Antibody substitutions against a bacterial four helix bundle protein

The target is a bacterial four helix bundle protein: MRTEKSIVYKKAFDFSVRIVNLHKYLSDEKREYTLGKQVLRSGTSIGANIREGLEGQSRKDFVAKLSIALKEAAETEYWLELLNATEILEERIAKSLLTDVKEIIEILNSIIKTTRNSVDSK

The starting antibody Fv, numbered sequentially along each chain: VH: EVQLVQSGAEVKKPGESLKISCKGSGYSFTSYYIGWVRQMPGKGLEWMGYIYPYNSETRYSEKFKVQVTISADKSISTAYLQWSSLKASDTAMYYCARGKRNLFPPDALDVWGQGTLVTVSS VL: DIVMTQTPLSLSVTPGQPASISCRSSQSVQFSSRYNLLHWYLQKPGQSPQLLIYEASNRFSGVPDRFSGSGSGTDFTLKISRVEAEDVGVYYCMQSRTEPLTFGQGTKVEIK

Structure prediction before any mutation:
Amino acid sequence: MRTEKSIVYKKAFDFSVRIVNLHKYLSDEKREYTLGKQVLRSGTSIGANIREGLEGQSRKDFVAKLSIALKEAAETEYWLELLNATEILEERIAKSLLTDVKEIIEILNSIIKTTRNSVDSK
Amino acid sequence: EVQLVQSGAEVKKPGESLKISCKGSGYSFTSYYIGWVRQMPGKGLEWMGYIYPYNSETRYSEKFKVQVTISADKSISTAYLQWSSLKASDTAMYYCARGKRNLFPPDALDVWGQGTLVTVSS
Amino acid sequence: DIVMTQTPLSLSVTPGQPASISCRSSQSVQFSSRYNLLHWYLQKPGQSPQLLIYEASNRFSGVPDRFSGSGSGTDFTLKISRVEAEDVGVYYCMQSRTEPLTFGQGTKVEIK
Repeated sequence: MRTEKSIVYKKAFDFSVRIVNLHKYLSDEKREYTLGKQVLRSGTSIGANIREGLEGQSRKDFVAKLSIALKEAAETEYWLELLNATEILEERIAKSLLTDVKEIIEILNSIIKTTRNSVDSK
Repeated sequence: EVQLVQSGAEVKKPGESLKISCKGSGYSFTSYYIGWVRQMPGKGLEWMGYIYPYNSETRYSEKFKVQVTISADKSISTAYLQWSSLKASDTAMYYCARGKRNLFPPDALDVWGQGTLVTVSS
Repeated sequence: DIVMTQTPLSLSVTPGQPASISCRSSQSVQFSSRYNLLHWYLQKPGQSPQLLIYEASNRFSGVPDRFSGSGSGTDFTLKISRVEAEDVGVYYCMQSRTEPLTFGQGTKVEIK
């Protein structure tokens, strides 16, 4: 179980680094401070909530934290799509970041499903 | 450590098919692009194209897009370069290389395979 | 396609002496005020290329500090402050701003 959690945490941390660089770009080159703050908060919160879940003491707490991470990932997906649709963010950049967050969403869904199903095997 | 290990040297005749491989290890294979670079004997480097193994998105240099097929099997962390009908002019060294991830991917080719020598002669 | 032009194409250097290689692009490879998508590689004899400098001026991990890169837009320079025997090979610049990704012709560096 910990192996899958460690993999998604590493992907989420690497994604957070890219999001910090995106925020710098939006501020420095596009003068886009408002949407930049939104995507920064949601994008970096994914890894933070995963980290909290990994440090939790119960399966219920773990699922709750990963569920929050999933919501933050969905919100980040929205901001990236909006930035691309408004042409503030080039398609090549937006597509790459969207691919990363969609992968994280897939992994989170799988972990949450697996963890909930293990309660039934007691 | 991050490594790209390519399949061994090949000696072929014109008209034969060939598929060479590039296996990645020590990193998240689906998080980076894999590019292919040709070096003809005594010549410089030519970018052929790349694949994003997560979703199999491929891009080709116009020169190569009808010459070769780039593919990947993410379940075994392996990318491929394939010819349906080799020509003598395909004699070259072929490198795979990982596309560095920054804000504007693909970026620098940061880790390279050892190369696969392909010799096509009648 | 963006054409990358290197000068000189060949360079013969006494060990311990500096070397300088120029790379000029036919179009700007600047992505933003902070990023120039221009990279430098060394291919030692019989080896695969290795990354030296990425984004014009950043040394890749493990690259000695005698290597430095500079420039922006269309004009870039790789400098080696003191050439060592292990620095022989062919140096390439590459741009990643616009597809297709393109390399310079290469600069062969030899020891006198």

All structures and outcomes described here are computed, and none is measured.

The first variant changes VH Arg101 to Lys. The arginine forms a salt bridge with target Asp100 while lying against the like-charged target Arg18. The substitution is predicted to be beneficial and enters the baseline, the best design so far. Lysine keeps the same contacts, so the gain has no obvious source, although its smaller charged group may be easier to accommodate beside Arg18.

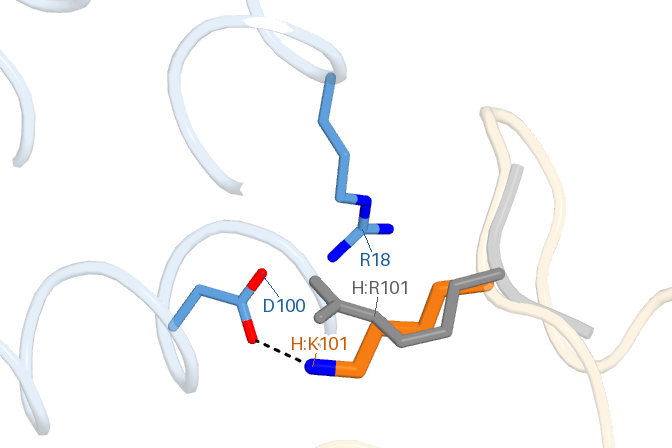
VH Arg101 to Lys beside target Arg18 and Asp100, with the old side chain gray, the new one orange and target residues blue. Here and below, any dashes link polar atoms that lie close in one sampled model; only those that persist from model to model count as bonds in the text.

VH Phe104 to Glu replaces a ring that rests on target Arg92 and Ile93. The predicted effect is strongly deleterious, and phenylalanine stays. The variant cannot be placed reliably on the target. Exchanging a broad nonpolar surface for a carboxylate probably costs more than any attraction to Arg92 returns.

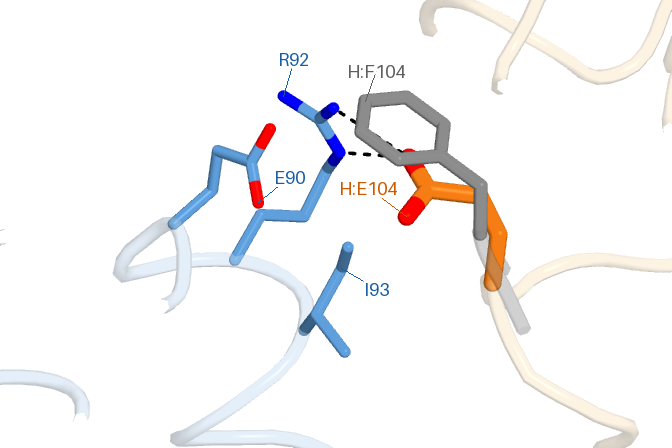
VH Phe104 to Glu, with target Glu90, Arg92 and Ile93.

VH Pro105 sits against target Ser96, and its backbone hydrogen bonds to target Arg92. Changing Pro105 to Leu is predicted to be severely deleterious, leaving the baseline as it is. No dependable binding geometry emerges. Leucine may be too bulky here, or the loop may need proline's restricted backbone.

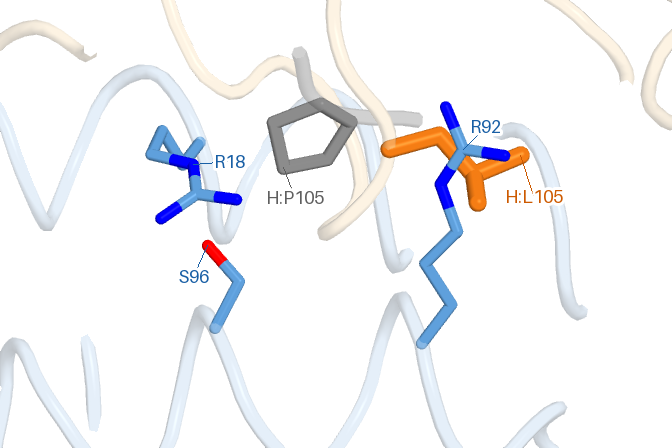
VH Pro105 to Leu, overlaid on the baseline pose, with target Arg18, Arg92 and Ser96.

VH Asn102 to Ser alters a residue that hydrogen bonds to target Asn21 and, through its backbone, to target Arg18. This variant is predicted to be beneficial and becomes the baseline. Serine retains the backbone bond but gives up Asn21. The contacts do not explain the improvement; a smaller side chain may simply suit the loop.

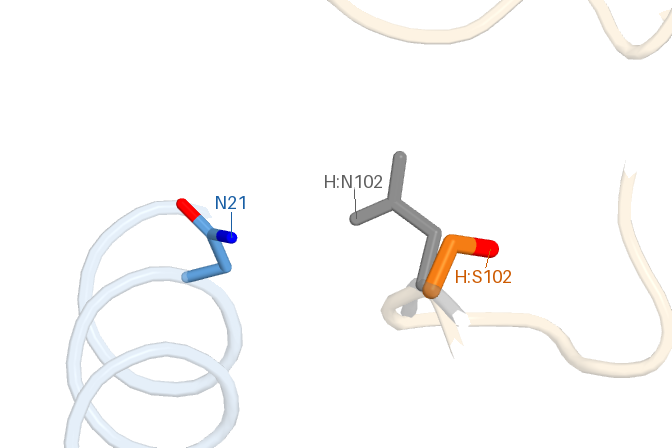
VH Asn102 to Ser, with target Asn21.

In VL Ser32 to Tyr, the original side chain nestles against target Tyr25 and Glu29. The substitution is predicted to be highly deleterious and is dropped. Tyrosine still meets Tyr25 but contacts target Asp28 in place of Glu29, suggesting that a large ring cannot settle where serine fits.

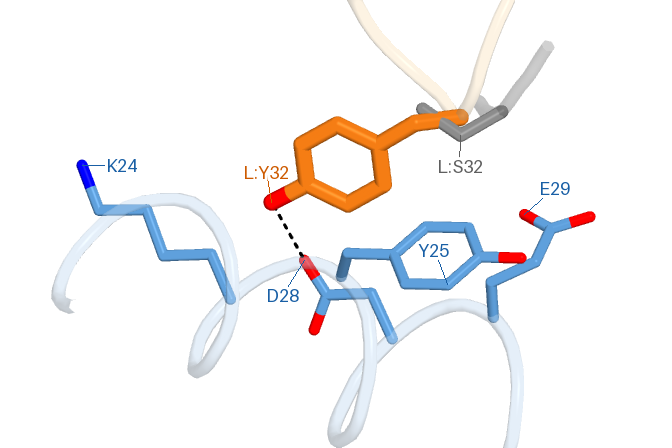
VL Ser32 to Tyr, with target Lys24, Tyr25, Asp28 and Glu29.

VH Asn55 to Gly removes a side chain that only grazes target Thr99. The prediction is neutral, so the baseline keeps asparagine. Glycine makes no lasting contact. Among other shifts, VH Tyr52 leaves Thr99, VH Thr30 gains a hydrogen bond to target Glu103, and VH Tyr54 settles against target Glu106. Position 55 seems to contribute little itself.

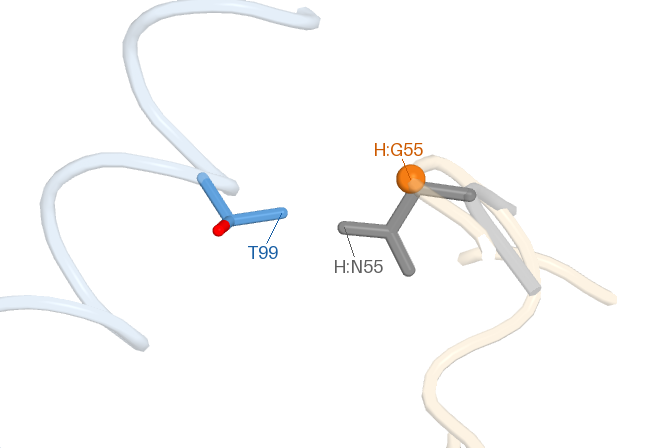
VH Asn55 to Gly, with target Thr99.

VL Phe31 lies against target Tyr25 and Ile93. Changing Phe31 to Tyr is predicted to be deleterious, and phenylalanine is retained. The new ring merely brushes target Tyr25 and Glu29, and VL Ser32 also loses Tyr25. New contacts from VH Tyr33 and Leu103 do not compensate. The added hydroxyl probably fits poorly on this nonpolar patch and displaces the ring.

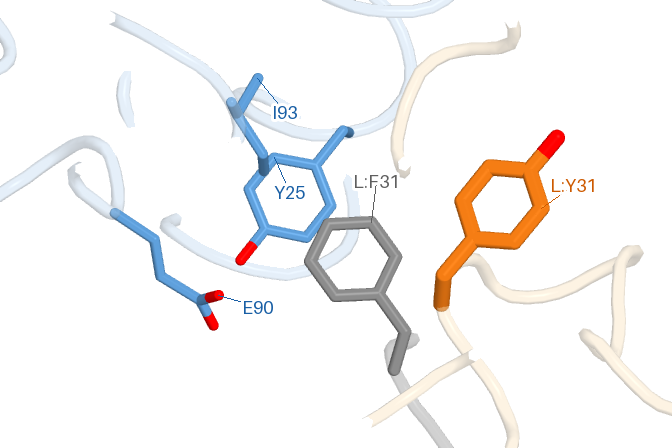
VL Phe31 to Tyr, with target Tyr25, Glu90 and Ile93.

VH Tyr54 to Gln replaces a residue that covers target Thr99 and Glu103 and hydrogen bonds to target Glu106. With a deleterious predicted effect, the variant is set aside. Glutamine preserves only the Glu103 contact. Although it can form hydrogen bonds, it apparently lacks the reach and flat surface needed to span these successive helical turns.

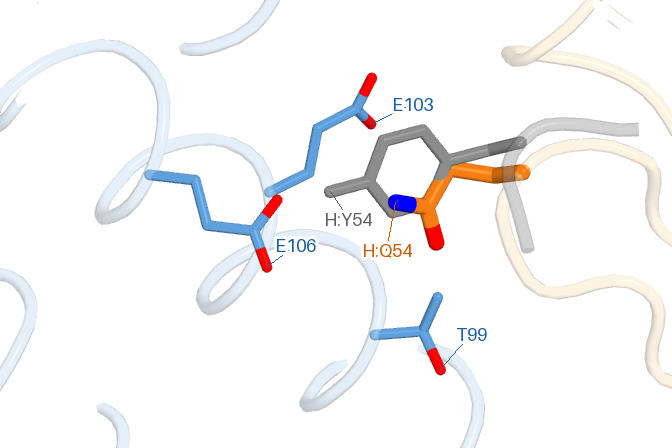
VH Tyr54 to Gln, with target Thr99, Glu103 and Glu106.

VH Ser31 hydrogen bonds to target Lys11. Changing Ser31 to Trp is predicted to be strongly beneficial, and tryptophan joins VH Lys101 and Ser102 in the baseline. It lies against target Lys11, Asp14, Asp100, Glu103 and Ile104, and hydrogen bonds to Asp14. Nearby, VH Thr30 gains a hydrogen bond to Glu103 and VH Tyr54 adds packing against target Glu106. The likely advantage is that a broad indole bridges two helical segments, covering nonpolar atoms while offering a hydrogen bond donor to acidic surroundings.

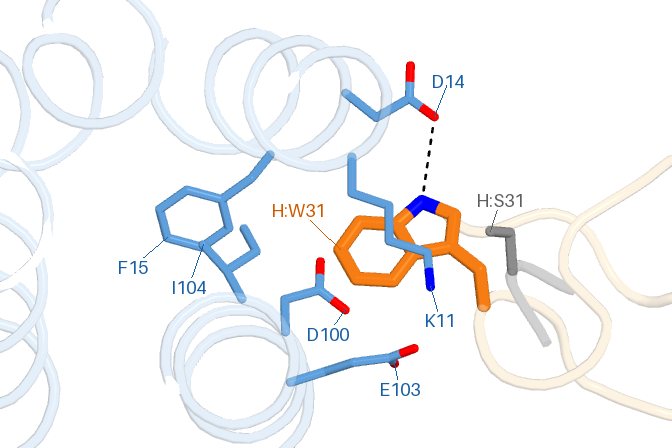
VH Ser31 to Trp, with target Lys11, Asp14, Phe15, Asp100, Glu103 and Ile104.

VH Leu103 to Asn puts an amide where leucine touches target Leu22, Tyr25 and Ile93. The exchange is predicted to be neutral, and leucine remains. Asparagine instead contacts target Asn21 and hydrogen bonds to it, while VH Phe104 moves from target Arg92 to Tyr25 and VH Pro106 closes against Arg92. These adjustments plausibly offset the lost hydrophobic contacts.

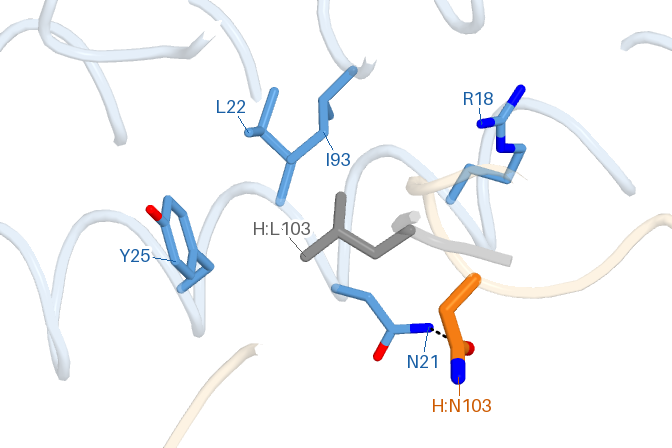
VH Leu103 to Asn, with target Arg18, Asn21, Leu22, Tyr25 and Ile93.

VH Pro105 to Val revisits the residue that touches target Ser96 and makes a backbone hydrogen bond to target Arg92. The prediction is deleterious, so proline stays. Valine keeps both interactions, but VH Phe104 loses Arg92, and VH Tyr52 trades target Thr99 for a hydrogen bond to Ser96. Together with the leucine result, this suggests that proline shapes the loop for its neighbours.

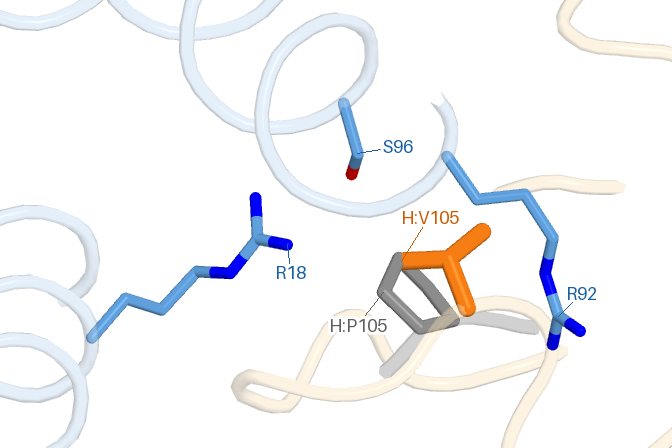
VH Pro105 to Val, with target Arg18, Arg92 and Ser96.

VH Ser28 to Gln lengthens a side chain that hydrogen bonds to target Lys11. Predicted to be strongly deleterious, it is not carried forward. Glutamine loses that bond and only skims target Ile7. VH Trp31 also shifts from target Asp14 and Asp100 toward Ile7 and Lys10, losing its hydrogen bond. Much of the penalty may come from this displacement.

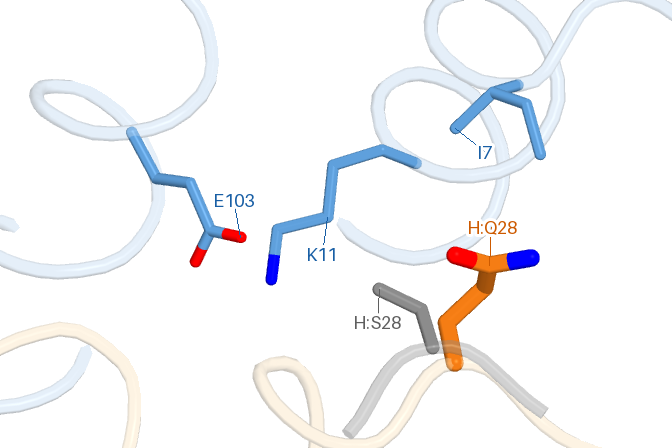
VH Ser28 to Gln, with target Ile7, Lys11 and Glu103.

VH Trp31 spans target Lys11, Asp14, Asp100, Glu103 and Ile104. For Trp31 to Lys, the predicted effect is severely deleterious, and the baseline keeps tryptophan. Lysine forms a salt bridge with Asp14 but reproduces none of the packing, and VH Thr30, VH Tyr54 and VL Arg97 also lose interactions. An ion pair seems a poor replacement for the ring's broad fit.

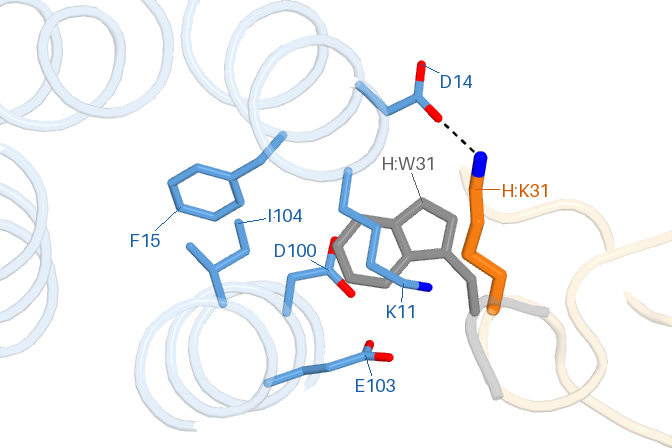
VH Trp31 to Lys, with target Lys11, Asp14, Phe15, Asp100, Glu103 and Ile104.

VH Ser28 to Gly removes the side chain that hydrogen bonds to target Lys11. This is predicted to be deleterious, and serine is kept. Glycine has no persistent contact with the target. Since both shortening and lengthening the residue carry a cost, serine's hydrogen bond probably matters in itself.

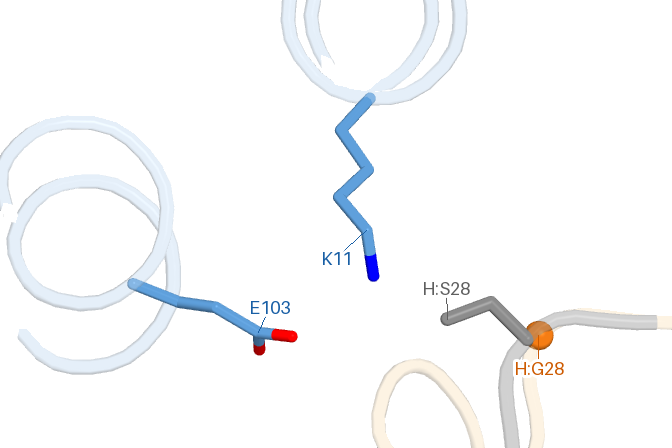
VH Ser28 to Gly, with target Lys11 and Glu103.

VL Arg34 forms a salt bridge with target Asp28 while pressing against the like-charged target Lys24. Changing Arg34 to Ser is predicted to be neutral, and the baseline is unchanged. Serine engages neither residue, so the lost attraction and the relieved repulsion may roughly cancel.

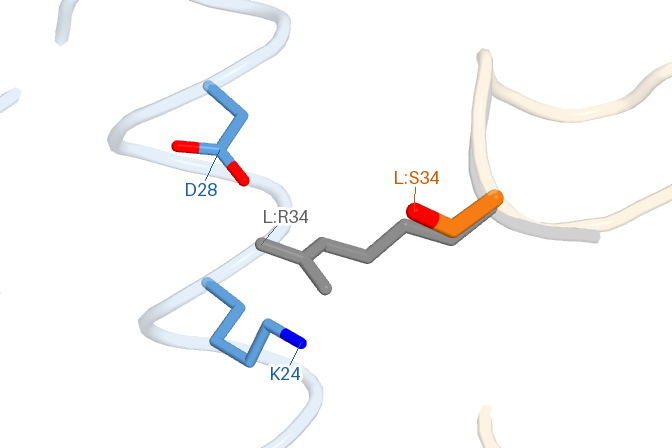
VL Arg34 to Ser, with target Lys24 and Asp28.

The best design combines VH Ser31 to Trp, Arg101 to Lys and Asn102 to Ser. Together they are predicted to be strongly beneficial relative to the start, and the interface is modelled with confidence.

Its sequence is: VH: EVQLVQSGAEVKKPGESLKISCKGSGYSFTWYYIGWVRQMPGKGLEWMGYIYPYNSETRYSEKFKVQVTISADKSISTAYLQWSSLKASDTAMYYCARGKKSLFPPDALDVWGQGTLVTVSS VL: DIVMTQTPLSLSVTPGQPASISCRSSQSVQFSSRYNLLHWYLQKPGQSPQLLIYEASNRFSGVPDRFSGSGSGTDFTLKISRVEAEDVGVYYCMQSRTEPLTFGQGTKVEIK

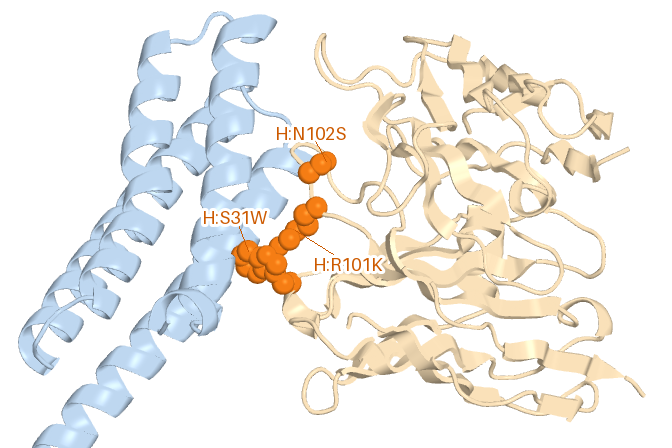
The whole final complex, with the target pale blue, the binder pale orange and side chains that differ from the start as orange spheres.

Against this target, the predictions favor well-fitted aromatic side chains: VH Trp31 between the helical segments bearing target Asp14 and Glu103, VH Tyr54 along target Thr99 to Glu106, VH Phe104 on target Arg92 and Ile93, and VL Phe31 on target Tyr25 and Ile93. Around these they favor small, polar serine at VH 28, VH 102 and VL 32, proline at VH 105, and lysine over arginine at VH 101. VH 55, VH 103 and VL 34 each tolerate the one alternative tried.

The predictions disfavor replacing the contact rings with charged or flexible polar side chains, adding a hydroxyl to VL Phe31, enlarging VH Ser28 or VL Ser32, removing the VH Ser28 side chain, and exchanging VH Pro105 for a branched aliphatic residue. Although the target surface is rich in charge, close fit appears to count for more than additional salt bridges.